Mutating a minibinder against UPF0260 protein PFL_1499

The target was UPF0260 protein PFL_1499.

Target sequence: MAAKVEPFWIRKTLEQLDQDEWESLCDGCGLCCLQKLEDEDDNSVYYTRIACKLLDLKTCQCSDYPNRRDSVPDCIQLTPGKADEFKWLPRTCGYRLVSEGKDLPLWHHLVCGDRDAVHHERISQSGRMLAEGSVAEEDWEDHLIFRAG

Starting binder, the first template: QPYYYEEEELYRILVQEGGLSEEQAEAFVKYYYEFMEIVKGEGEIFDRFFSAASIISFAKPYIARLQ

Backbone model:
Amino acid sequence: MAAKVEPFWIRKTLEQLDQDEWESLCDGCGLCCLQKLEDEDDNSVYYTRIACKLLDLKTCQCSDYPNRRDSVPDCIQLTPGKADEFKWLPRTCGYRLVSEGKDLPLWHHLVCGDRDAVHHERISQSGRMLAEGSVAEEDWEDHLIFRAG
Amino acid sequence: QPYYYEEEELYRILVQEGGLSEEQAEAFVKYYYEFMEIVKGEGEIFDRFFSAASIISFAKPYIARLQ
């Protein structure tokens, strides 16, 4: 029996990933581009279905990824050095899971071979998001979808 | 409406409909429940279910990885 080779996201630390491996951890769900609200009473953070202005609401892809920080300066930058902040990413995010030493989920394209499973299994909010400017910020609390943490 | 397969039903699906061995089914069941715990929670999008066909289609690439 040939020796089993573990997948790179099990074998390697975050710092050991090359650029292609790093980029492949994204499942394309678009959830990290949703606006978040913090509860004043207990500091809980919730994701809303209100999307960053650059997010294509149908494809869940950033419409201007190379220049995104020019118009959205607060856009998250996912680098290995920022792993301490990954607890605020969605629980299903590949970057968060791997930073926590966990395997990737069933629907992740690296596991199942299908880049569309994240949409078919309704992990992404494709088709169910609202554009940033379509809802007054005081009304965002009516659009919560899940708790961060 | 979250849907978890009961363990016995999941084994039945994997073995009888999916053609997995008992050992392969056991490995996948552990993986399945670990991820159901991750997505289980507050808010509507993390309460997920999978059809029998989806379960089988997810199990095959996972089992192939273990070889």
């Amino acid at each position: 029996m040939a020796a089993k080779v573990e997948p790179f996201w099990i074998r390697k630390t975050l710092e050991q990933l090359d650029q292609d491996e790093w980029e492949s951890l994204c499942d394309g769900c678009g959830l990290c581009c949703l606006q978040k609200l913090e509860d004043e009473d207990d500091n809980s953070v919730y994701y809303t279905r209100i999307a960053c202005k650059l997010l294509d609401l149908k494809t869940c892809q950033c419409s201007d990824y190379p220049n995104r920080r020019d118009s959205v300066p607060d856009c998250i930058q996912l680098t290995p050095g920022k792993a301490d902040e990954f607890k605020w990413l969605p629980r299903t995010c590949g970057y968060r899971l791997v930073s926590e030493g966990k395997d990737l989920p069933l629907w992740h394209h690296l596991v199942c071979g299908d880049r569309d499973a994240v949409h078919h299994e309704r992990i992404s909010q494709s088709g169910r998001m609202l554009a940033e400017g379509s809802v007054a910020e005081e009304d965002w609390e009516d659009h919560l979808i899940f708790r961060a943490g | 409406q979250p849907y978890y397969y009961e363990e016995e039903e999941l084994y039945r699906i994997l073995v009888q409909e999916g053609g997995l061995s008992e050992e392969q089914a056991e490995a996948f069941v552990k993986y399945y429940y670990e991820f159901m715990e991750i997505v289980k929670g507050e808010g509507e999008i993390f309460d997920r279910f999978f059809s029998a066909a989806s379960i089988i289609s997810f199990a095959k690439p996972y089992i192939a990885r273990l070889q």

All structures and binding effects described here were predicted by computation, and none was measured.

Trial 1. We began with Ser54→Arg in the binder's third helix, where the serine only grazed the target's Glu121. The prediction was essentially unchanged, and the template stayed. Arg54 did form a salt bridge with Glu121, while a few contacts shifted elsewhere. The binder's Arg48 already paired with that glutamate, so a second positive charge may have had little to add.

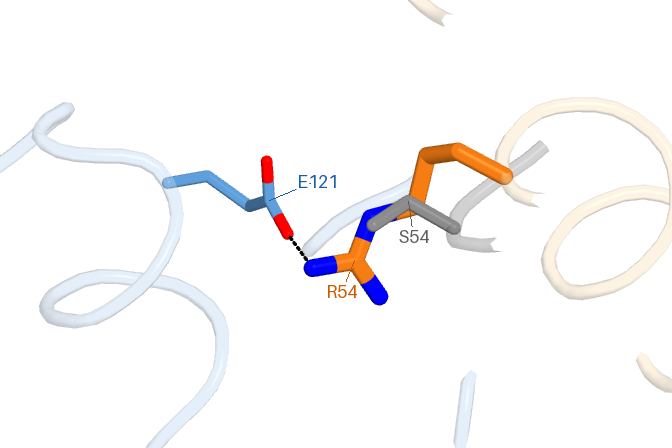
Ser54→Arg beside the target's Glu121, with the old side chain gray, the new one orange and target residues blue. The close-ups each come from a single predicted structure, whose polar contacts are dashed; only those that persist from model to model count as bonds in the text.

Trial 2. Phe28→Val/Glu42→Phe altered the second helix. Phe28 had no consistent target contact, and Glu42 brushed the target's Tyr46, Phe146 and Arg147. The variant ranked lower, and no reliable binding arrangement emerged. Shrinking Phe28 may have loosened the binder's own fold, or the new ring may have fitted poorly, but the pair could not be separated.

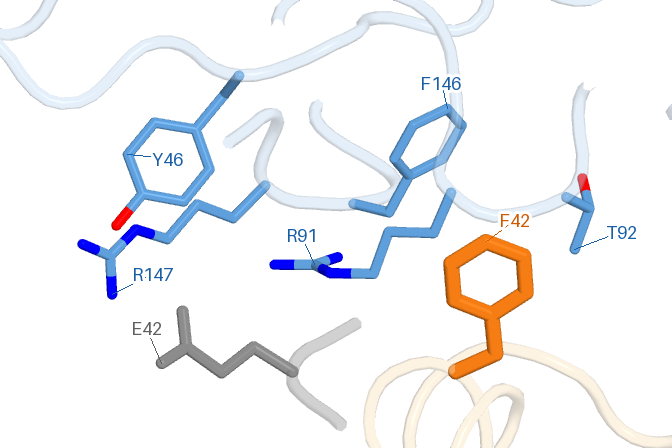
Glu42→Phe, overlaid on the template's pose, near the target's Tyr46, Phe146 and Arg147.

Trial 3. Next came Phe58→Val/Arg65→Phe, both in the third helix. Phe58 lay against the target's Leu106, Trp107, Cys112, Ala117 and Glu121, while Arg65 touched Pro7 and made a salt bridge with Asp103. This design came out far behind in the prediction, with its placement uncertain. Valine offers much less surface than a ring, and phenylalanine cannot pair with an acid, so either loss could have been responsible.

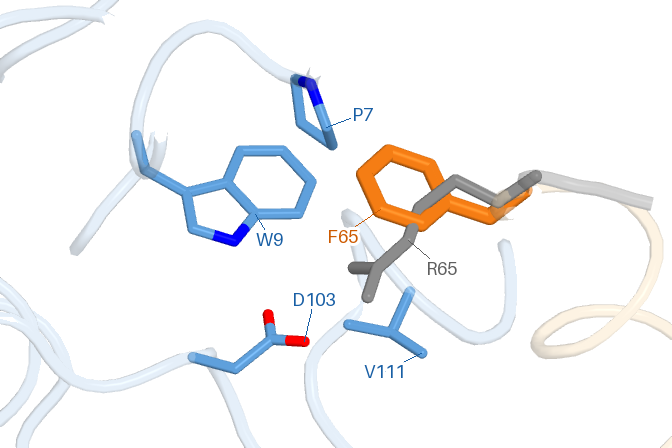
Arg65→Phe, overlaid on the template's pose, near the target's Pro7 and Asp103.

Trial 4. In Phe35→Trp/Ser54→Asp, the first mutation enlarged a second-helix ring that rested on the target's Leu97, Asp103, Leu104 and Pro105. The second replaced the serine at the edge of the target's Glu121. The pair underperformed badly in silico and could not be placed with confidence. Tryptophan may have been too bulky, and aspartate may have repelled Glu121.

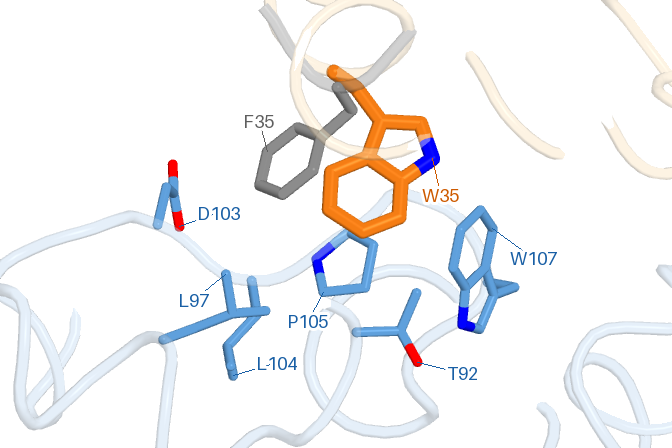
Phe35→Trp among the target's Leu97, Asp103, Leu104, Pro105 and Trp107.

Trial 5. Tyr31→Ile was a single mutation in the second helix. The tyrosine hydrogen-bonded to the backbone of the target's Leu104, Pro105 and Leu106, and also leaned on Leu106. The change was predicted to be deleterious. Ile31 kept no regular contact with the target, although the binder's Phe35 now reached Leu106. This loop apparently suited a long side chain with a polar tip, and isoleucine had neither the reach nor the hydroxyl.

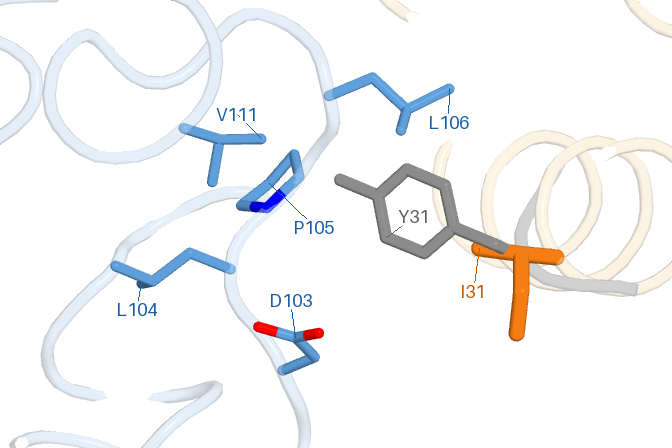
Tyr31→Ile beside the target's Leu104, Pro105 and Leu106.

Trial 6. Ile38→Leu/Gly43→Pro combined a helix mutation with one in the following loop. Ile38 sat against the target's Arg91 and Leu97, and Gly43 lightly touched Ile145. The result ranked much lower, without a dependable model of the complex. Proline forbids many backbone shapes open to glycine and may have distorted the loop, though the differently branched leucine could also have contributed.

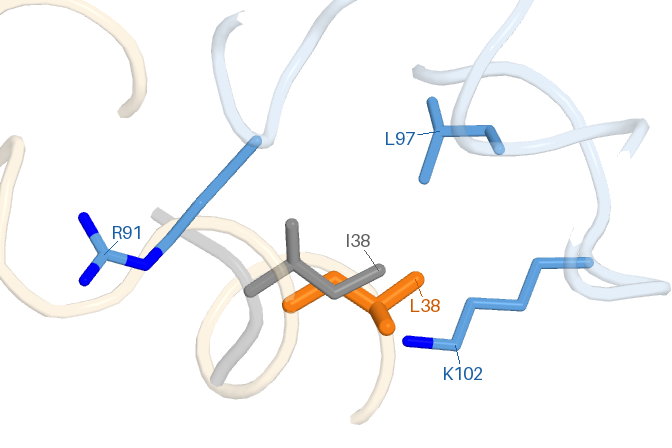
Ile38→Leu, overlaid on the template's pose, near the target's Arg91 and Leu97.

Trial 7. Phe28→Met returned to the second-helix ring that had no lasting hold on the target. The variant came out behind in the prediction. Yet Met28 gained a contact with the target's Leu106, and the binder's Phe35 traded Asp103 and Leu104 for Trp107. The contacts did not clearly explain the decline. Since both variants lacking Phe28 ranked lower, its ring may have supported the binder's own structure.

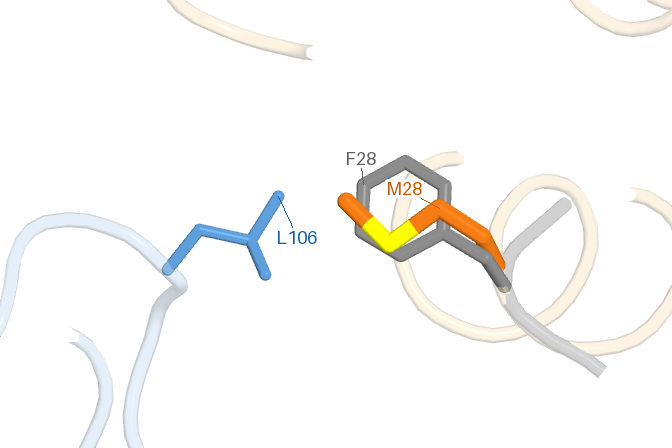
Phe28→Met next to the target's Leu106.

Trial 8. Tyr31→Leu/Phe50→Arg replaced two aromatic residues. Tyr31 made the hydrogen bonds to the target's Leu104–Leu106 backbone, and Phe50, in the binder's loop, lay on Leu106, Trp107 and Glu121. In silico, the design fell far short of the template, and its binding geometry was unresolved. Losing the tyrosine had already been costly alone, and putting a charge beside leucine and tryptophan may have added to that cost.

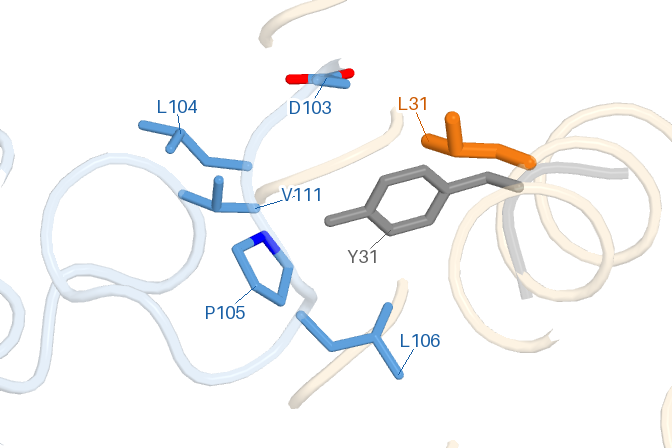
Tyr31→Leu, overlaid on the template's pose, near the target's Leu104, Pro105 and Leu106.

Trial 9. Glu42→Leu/Ile45→Glu removed an acid from the end of the second helix and put one in the loop. Glu42 had skimmed the target's Tyr46, Phe146 and Arg147, and Ile45 had rested on Phe146. This variant came out far ahead in the prediction and became the template. Leu42 now packed against Phe146, while Glu45 formed a salt bridge with the target's Arg49 and touched Ile145. The binder's Phe46 also gained Leu31 and Ile123, and its Phe35 gained Trp107. The likely benefit was a better chemical match, with a nonpolar group at the ring and an acid at the arginine, but this trial could not divide the credit.

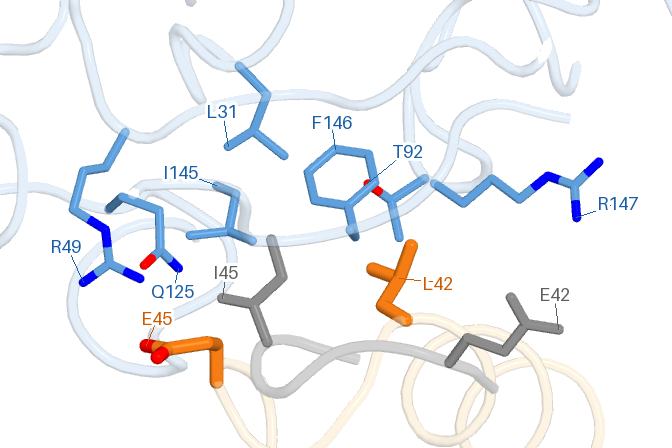
Glu42→Leu/Ile45→Glu with the target's Arg49, Ile145 and Phe146.

Trial 10. On the new template came Glu44→Leu/Phe50→Met, both in the loop. Glu44 had bridged to the target's Arg49 in the starting design but now had no stable contact, and Phe50 touched Leu106 and Glu121. Together the mutations were predicted to be neutral, so neither was kept. Leu44 reached the target's Phe146, and Met50 touched only Glu121. Meanwhile, the binder's Glu45 lost Arg49 and Ile145, and its Phe46 lost Leu31. Gains and losses may have cancelled.

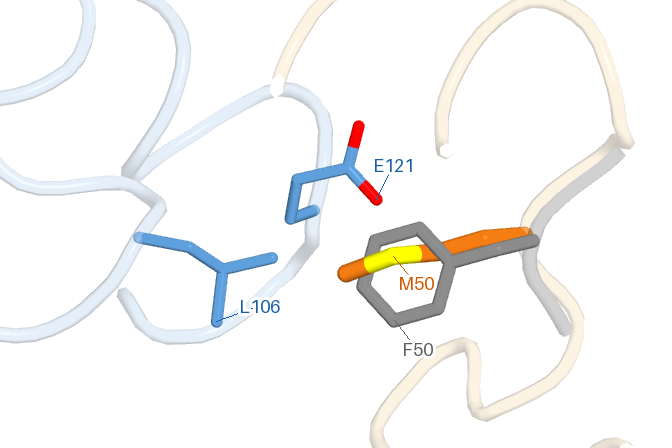
Phe50→Met beside the target's Leu106 and Glu121.

Trial 11. Gly41→Arg added a long side chain late in the second helix, where glycine only just met the target's Arg91. The mutation was predicted to be strongly deleterious, and no trustworthy complex was obtained. Crowding, or repulsion between the two arginines, would be a plausible cause.

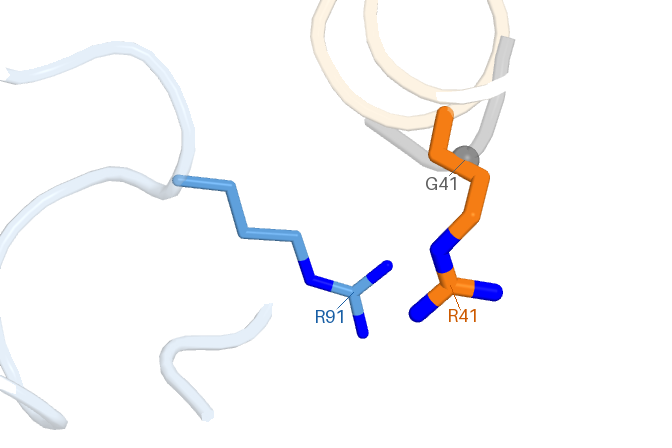
Gly41→Arg, overlaid on the template's pose, near the target's Arg91.

Trial 12. Gln24→Glu/Glu45→Leu moved a negative charge from the loop to the second helix. Gln24 made no steady contact, whereas Glu45 paired with the target's Arg49 and touched Ile145. The design ranked far below the template. Glu24 stayed clear of the target, and Leu45 settled on Gln125 and Phe146 without the salt bridge. The binder's Phe46 lost Leu31, Gln125 and Phe146, and small gains at its Phe50 and Ser54 evidently did not compensate. That pointed to position 45, without excluding an effect of Glu24.

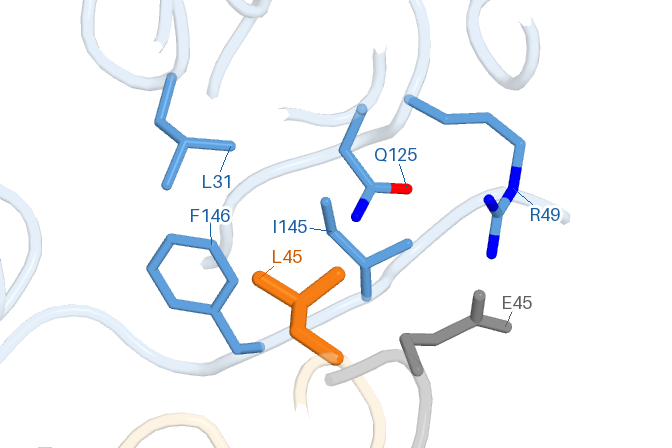
Glu45→Leu with the target's Arg49, Gln125, Ile145 and Phe146.

Trial 13. Phe35→Tyr/Phe58→His made two rings more polar. Phe35 lay on the target's Leu97, Leu104, Pro105 and Trp107, and Phe58 on Leu106, Cys112, Ala117 and Glu121. The variant underperformed by a wide margin in silico, leaving its position on the target in doubt. Both sites were largely nonpolar, so either new group may have given up contact with water for too little return.

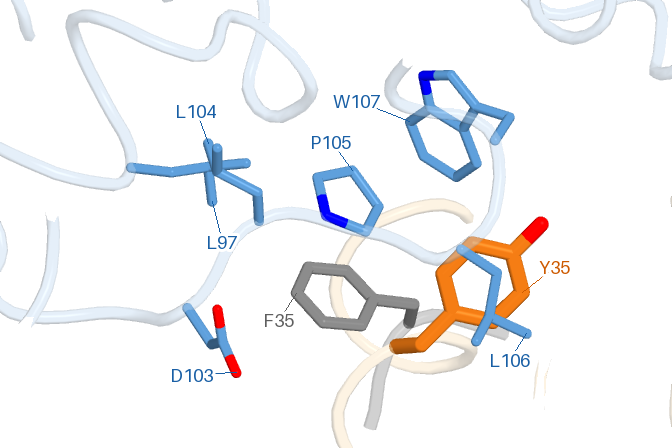
Phe35→Tyr among the target's Leu97, Leu104, Pro105 and Trp107.

Trial 14. Phe50→Met was then made alone, replacing the loop ring that touched the target's Leu106 and Glu121. It outperformed the template in silico and was carried forward. Met50 kept both contacts. The binder's Met36 now reached the target's Trp107, and Glu45 gained backbone hydrogen bonds with Arg122 and Gln125. A flexible side chain may have let the loop settle more closely. In hindsight, Glu44→Leu had probably masked this benefit in trial 10.

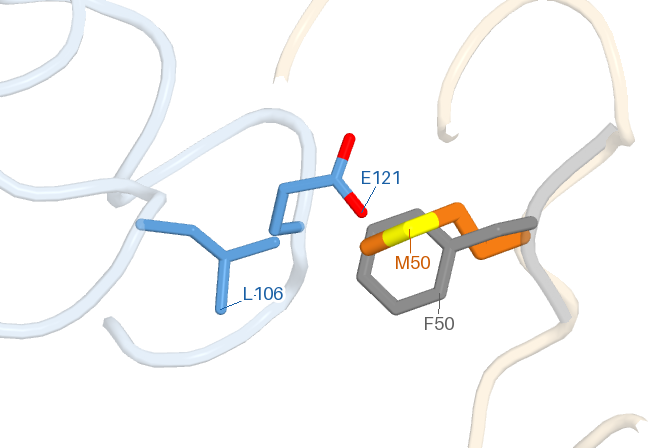
Phe50→Met with the target's Leu106 and Glu121.

Trial 15. Phe35→Tyr/Pro61→Ala changed the ring lying on the target's Leu97, Leu104, Pro105 and Trp107, along with a third-helix proline that touched Cys112. The prediction put this variant far behind. Tyr35 gained a hydrogen bond to the backbone of Asp103 but no longer touched Trp107, and Ala61 still met Cys112. The binder's Glu45 lost its backbone hydrogen bonds with Arg122 and Gln125. Either mutation might have shifted the binder enough to disturb that loop, outweighing the new bond.

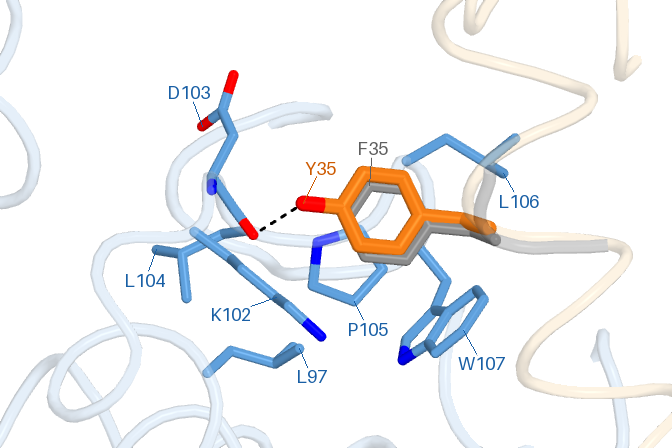
Phe35→Tyr near the target's Leu97, Asp103, Pro105 and Trp107.

Trial 16. Glu45→Leu was made by itself. The glutamate held a salt bridge with the target's Arg49, backbone hydrogen bonds with Arg122 and Gln125, and a contact with Ile145. The variant ranked much lower, and no convincing bound arrangement was found. Leucine has a similar size but no charge, which suggested that the pairing with Arg49 helped anchor the loop, in agreement with trial 12.

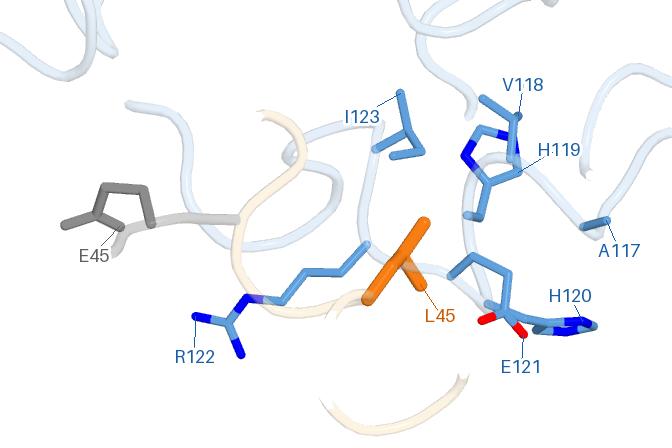
Glu45→Leu, overlaid on the template's pose, near the target's Glu121, Arg122 and Ile123.

The best design overall came from trial 14 and carried Glu42→Leu/Ile45→Glu/Phe50→Met. It ranked far higher than the starting binder, and its interface was predicted with confidence.

Final sequence: QPYYYEEEELYRILVQEGGLSEEQAEAFVKYYYEFMEIVKGLGEEFDRFMSAASIISFAKPYIARLQ

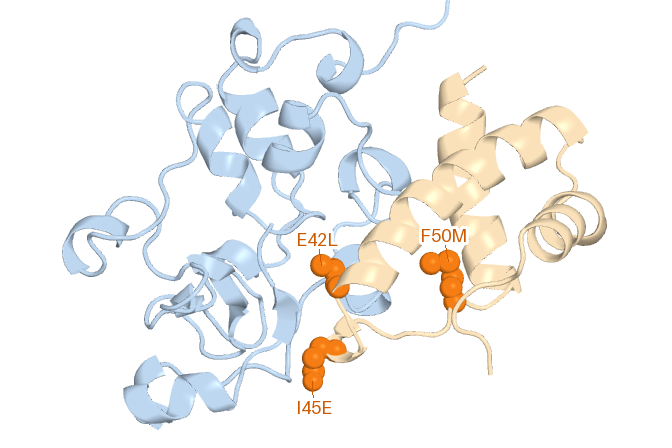
The final complex, with the target pale blue, the binder pale orange and side chains that differ from the start as orange spheres.

So what did this target want? The predictions favored nonpolar cover around its Leu97, Leu104–Trp107 and Cys112. The binder supplied this with Phe35 and Phe58, supported by Met36, Val39 and Pro61, while Tyr31 hydrogen-bonded to the target's backbone. In the binder's loop, they favored an acid at 45 facing the target's Arg49 and a flexible methionine at 50, with Phe46 lying on the target's Leu31, Ile123 and Phe146. Leu42 arrived with the large gain, but was never tested alone and was not among the final design's steady contacts. The binder's Arg48 and Arg65 completed the interface through salt bridges with the target's Glu121 and Asp103.

The predictions argued against an aliphatic residue at binder position 31, leucine at 44 or 45, arginine at 41 and methionine in place of Phe28. They also disfavored larger or more polar rings at 35, valine or histidine at 58, and proline at 43, though those were only tried in pairs. An added contact was not enough by itself, since several variants gained one without ranking any higher.